Scientist: A tryptophan sits on one strand of our target, a cytoplasmic protein from an Acidobacteriota bacterium, and both a helix and a strand of our minibinder lean on it.

Target sequence: MAADPVEVDPKHYVVEFENDRVRVLRVKFGPHEKSVMHAHPEGISVSLTGRDMKFTLPNGRMRHLLGRAGDVVWYEAHEHLAENLSAQPYESIHIELKK

Starting binder: MSDRERAIEALALLAEAARDDPELVAAPVDPDGDDDGPERKLTPDGFRRAERQAAEELGLDPDEFRRLFRLLERR

Colleague: That is the target's W74. Every structure and binding outcome here is computed, and none is measured.

Scientist: The first candidate has R to N at position 19 and E to H at position 39. The binder's R19 pairs with target E42 and touches W74 and L97, while its E39 pairs with target R63 and touches L65 and Y75. How would these replacements change engagement?

Colleague: Predicted engagement weakens greatly, with no reliable placement of the binder. Losing the salt bridges may be why, but the replacements can't be separated. The start remains the working design.

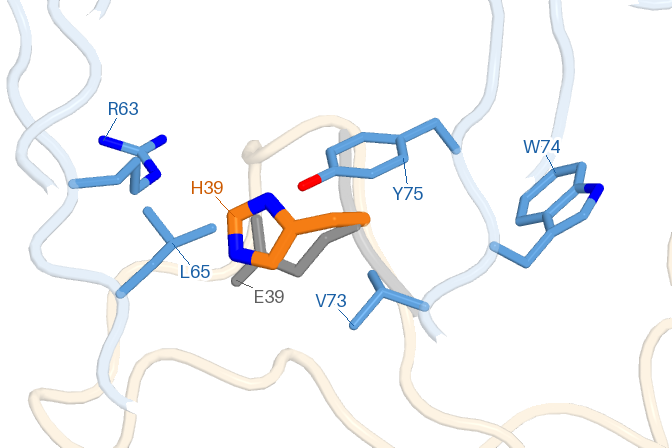
E to H at position 39 near target R63, L65 and Y75, with the old side chain gray, the new one orange and target residues blue. Each close-up shows one of several predicted models, with close polar atoms joined by dashes; a bond that most other predictions lack is treated as absent in the text.

Scientist: If we make Q to R at position 53 and E to M at position 73, do we lose affinity? Binder Q53 has no steady contact, and E73 touches target L48.

Colleague: No, we gain predicted affinity, and this becomes the working design. M73 reaches target V46 as well as L48, while R53 makes no lasting contact. Methionine plausibly suits that greasy patch better than a charge, though neither replacement appears alone.

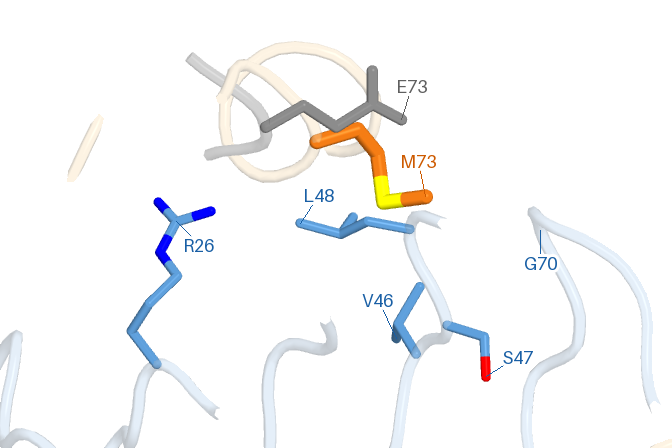
E to M at position 73, near target V46 and L48.

Scientist: Do K to R at position 41 and F to H at position 69 make it stickier? Binder K41 pairs with target D71, and F69 rests on V46.

Colleague: No, it is predicted to be less sticky, so we keep neither. R41 only grazes target L66, and H69 grazes V46 and V72. Binder L42 also loses its backbone hydrogen bond to V72, so disturbed strand pairing may be the cost.

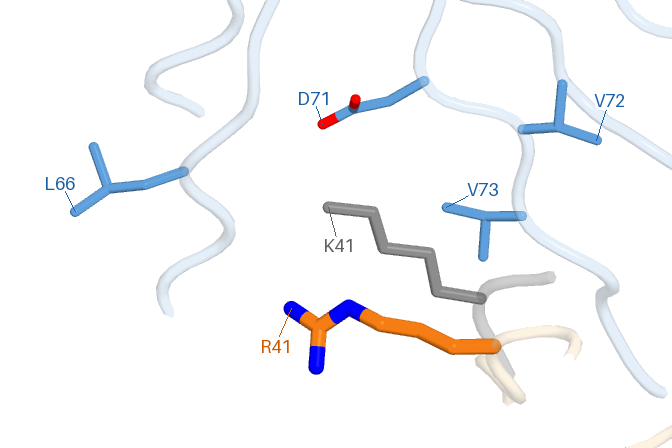
K to R at position 41, near target L66 and D71.

Scientist: How would D to S at position 61 change engagement? That loop aspartate has no steady target contact.

Colleague: Predicted engagement is about unchanged. Serine makes no lasting contact either, which probably explains it. D61 stays.

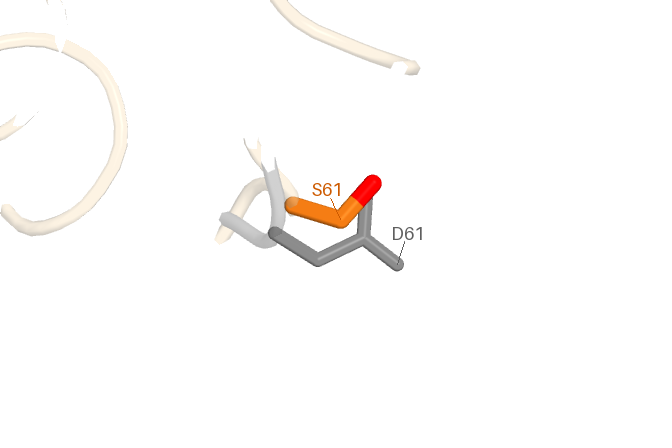
D to S at position 61, with no target residue close enough to draw.

Scientist: Take A to R at position 12, P to V at position 31 and F to M at position 47. A12 brushes target R21, V22 and L97, P31 brushes H64 and L66, and F47 touches V72. Do we lose affinity?

Colleague: No, predicted affinity rises, and all three enter the working design. R12 lies against target R21 and V22, and M47 still touches V72. V31 settles on H64 and L66 and bonds to H64 backbone to backbone. Valine has the amide hydrogen proline lacks, which may help, but the credit can't be divided.

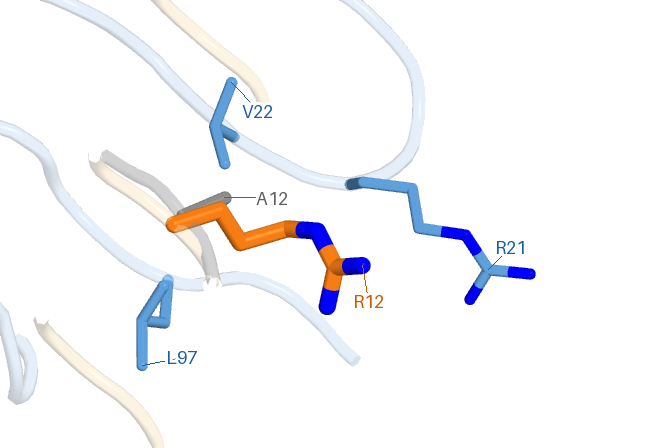
A to R at position 12, near target R21, V22 and L97.

Scientist: Does K to R at position 41, alone, make it stickier? The lysine now touches target V73 and pairs with D71.

Colleague: No, it is about equally sticky in the prediction, so K41 stays. Arginine touches both residues without the salt bridge, suggesting that pairing is dispensable here.

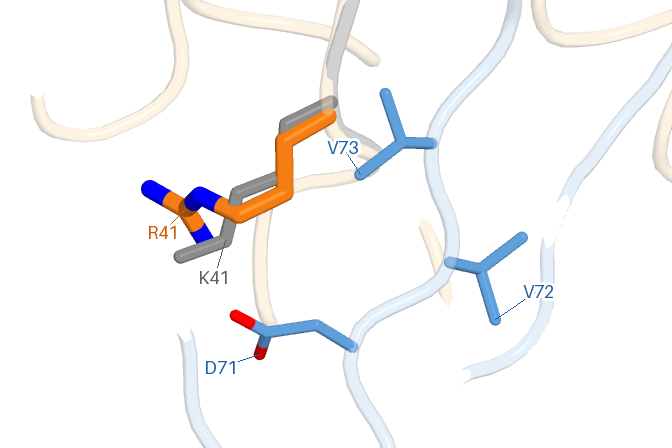
K to R at position 41, near target D71 and V73.

Scientist: How would P to V at position 28 change engagement? This loop proline only skims target L65.

Colleague: It strengthens predicted engagement and joins the working design. V28 rests against L65 and makes a backbone hydrogen bond to target R63. Removing the proline ring probably lets the loop settle closer, and this replacement earns the credit alone.

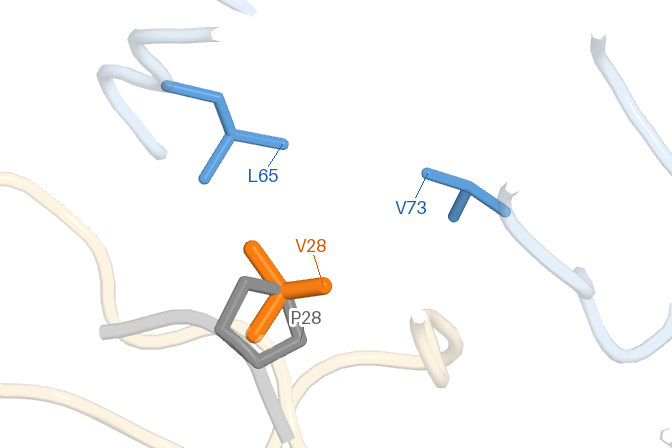
P to V at position 28, near target L65 and V73.

Scientist: Consider L to V at position 11, A to I at position 18 and D to F at position 36. L11 touches target I95, A18 touches W74, and D36 pairs with R61 and R63. Do we lose affinity?

Colleague: Yes, predicted affinity falls, and none is kept. V11 touches target I44 and I95, I18 touches W74, and F36 meets F55, R63 and L65. But the salt bridges at 36 vanish, and binder A15 and R19 leave W74. Lost charge pairing or crowding could be responsible.

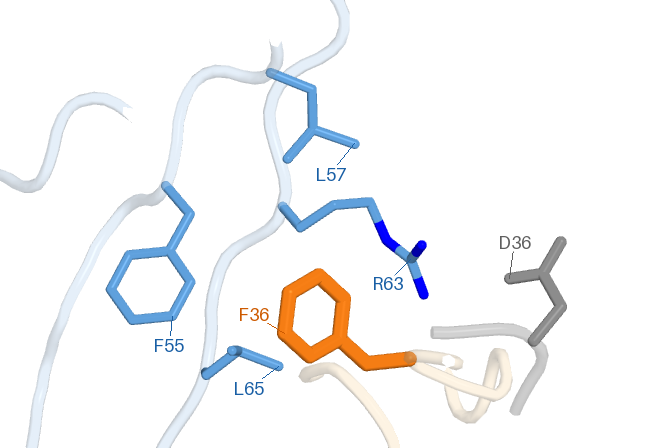
D to F at position 36, near target F55, R63 and L65, with the old binder laid onto the new pose.

Scientist: Do D to V at position 30, G to P at position 33 and P to I at position 38 make it stickier? D30 pairs with target R63, G33 has no steady contact, and P38 touches H78 and bonds to E76's backbone.

Colleague: No, it is predicted to be far less sticky, so we drop them. V30 touches target L65, while P33 and I38 hold nothing. The loop loses its bond to E76 and some charge pairs, perhaps because its shape changes.

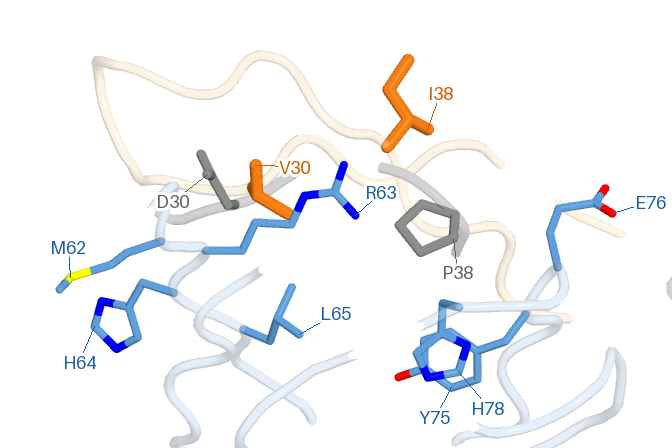
D to V at position 30 and P to I at position 38, near target R63, L65, E76 and H78.

Scientist: How would V to F at position 25 and L to R at position 58 change engagement? Neither old residue has a steady target contact.

Colleague: Predicted engagement weakens, so the working design stands. F25 reaches target I44 and W74, and R58 makes no lasting contact. Binder L72 loses its hydrogen bond to target R26, hinting at a shifted fit.

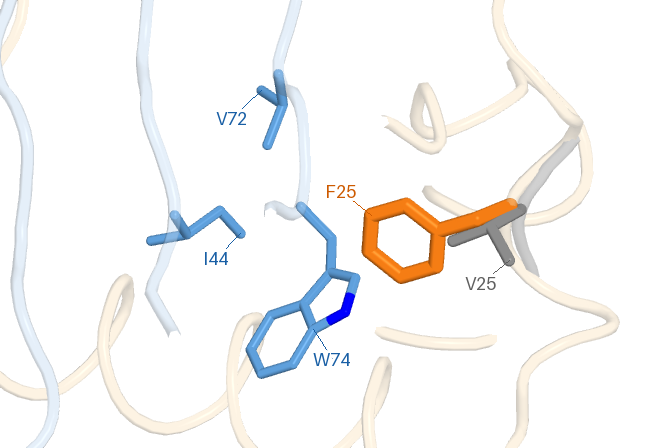
V to F at position 25, near target I44, V72 and W74.

Scientist: If we pair V to F at position 25 with A to I at position 54, also out of contact, do we lose affinity?

Colleague: Yes, predicted affinity falls, and neither is kept. F25 touches target W74, and I54 stays clear. Binder E5 leaves target F17 and M47 leaves V72, so the added bulk may displace other contacts.

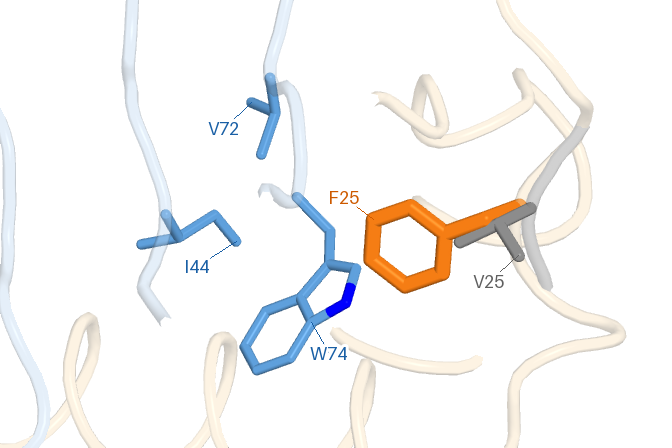
V to F at position 25, shown with target I44, V72 and W74.

Scientist: Does V to F at position 25 with K to R at position 41 make it stickier? V25 has no steady contact, and K41 touches target D71 and V73.

Colleague: No, the prediction is far less sticky, and both are discarded. F25 meets target I44 and W74. R41 pairs with D71 and bonds to L66's backbone but approaches the like-charged R51. Since R41 alone is neutral in an earlier design, suspicion falls on the recurring phenylalanine, though it never appears alone.

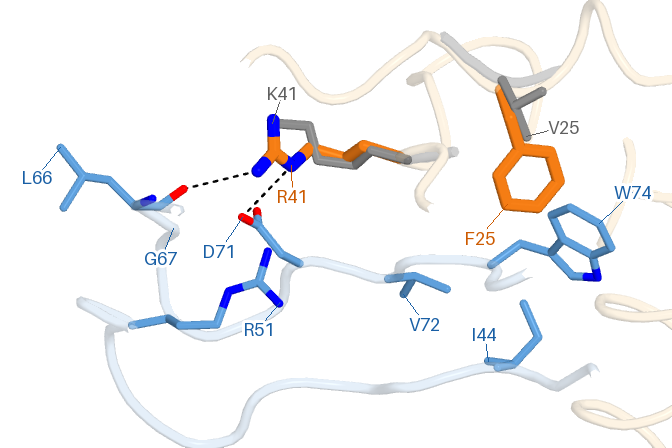
K to R at position 41 and V to F at position 25, near target I44, R51, D71 and W74.

Scientist: How would L to I at position 42 and F to Y at position 69 change engagement? L42 touches target V72 and bonds to its backbone, and F69 touches V46.

Colleague: Predicted engagement weakens, so we keep neither. Those contacts survive, and I42 adds target I44, although binder K41 leaves V73. The contacts don't really explain the decline.

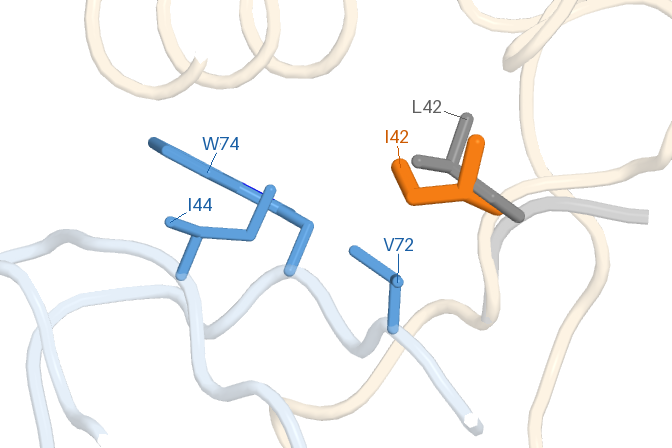
L to I at position 42, near target I44, V72 and W74.

Scientist: If we make I to Y at position 8 and F to E at position 69, do we lose affinity? I8 touches target F17 and V24, and F69 touches V46.

Colleague: No, predicted affinity roughly holds, and the working design stays. Y8 keeps those contacts and adds a hydrogen bond to target E16, while E69 loses touch. A gain may offset a loss, or both may matter little.

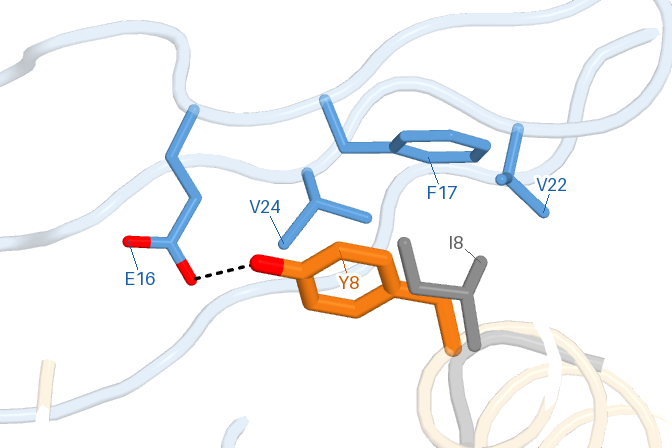
I to Y at position 8, near target E16, F17 and V24.

Scientist: Do R to D at position 12, A to W at position 18 and V to H at position 31 make it stickier? R12 touches target R21 and V22, A18 touches W74, and V31 holds H64 and L66.

Colleague: No, it is predicted to be much less sticky, and none is kept. D12 pairs with target R21, W18 touches E42, W74 and E76, and H31 keeps valine's contacts. Yet binder E5, I8 and A15 lose contacts, suggesting the first helix is dislodged, possibly by the bulky tryptophan.

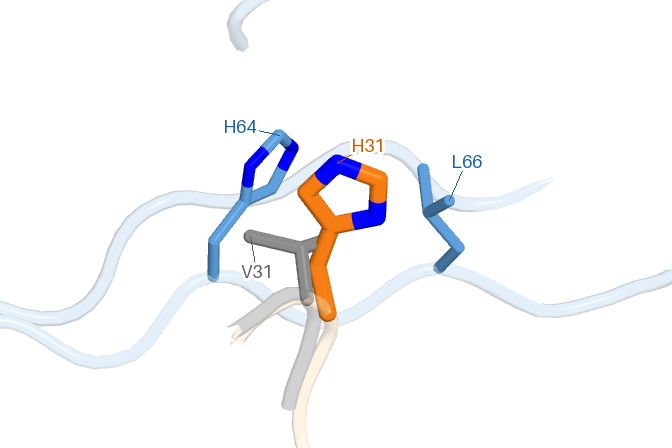
V to H at position 31, near target H64 and L66.

Scientist: How would R to T at position 19 and V to S at position 31 change engagement? R19 pairs with target E42 and touches W74, and V31 holds H64 and L66.

Colleague: Predicted engagement weakens sharply, so both are dropped. T19 only grazes target E42. S31 keeps the backbone bond and adds a hydrogen bond to H64 but loses L66. Both side chains may be too short for their predecessors' jobs.

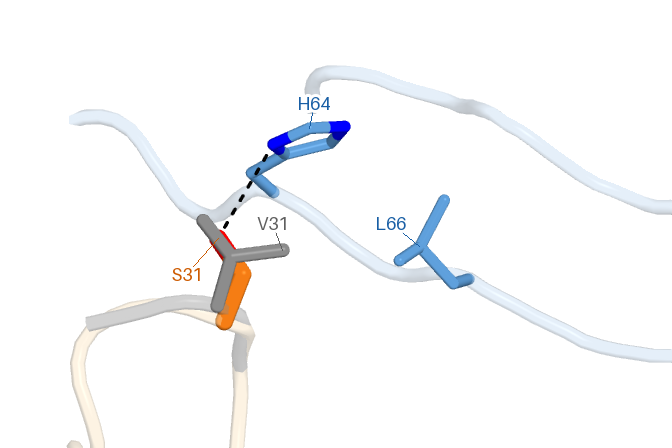
V to S at position 31, near target H64 and L66.

Scientist: Which design comes out best?

Colleague: The working design, carrying R12, V28, V31, M47, R53 and M73. Its predicted binding is far better than the start's, with a confidently modelled interface.

Final binder: MSDRERAIEALRLLAEAARDDPELVAAVVDVDGDDDGPERKLTPDGMRRAERRAAEELGLDPDEFRRLFRLLMRR

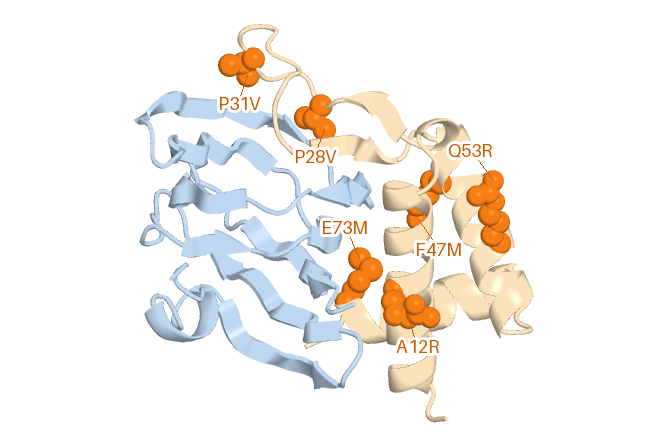
The final complex, with the target pale blue, the binder pale orange and side chains that differ from the start as orange spheres.

Scientist: What does this target want from a binder?

Colleague: The predictions favor backbone pairing from binder positions 38, 40 and 42 to target E76, W74 and V72. Around W74 they favor small residues at binder 15 and 18, with arginine at 19 reaching target E42. Binder 8, 11 and 73 suit nonpolar side chains facing target F17, I95 and L48. The loop does well with valines at 28 and 31 against target L65 and L66, while acids at binder 30, 34, 36 and 39 meet target R61 and R63.

They discourage proline at binder 28 and, less certainly because those replacements come in groups, bulk at 18 or 25, shortening R19 and stripping the loop's acids. An added contact is no assurance of better predicted binding when others slip away.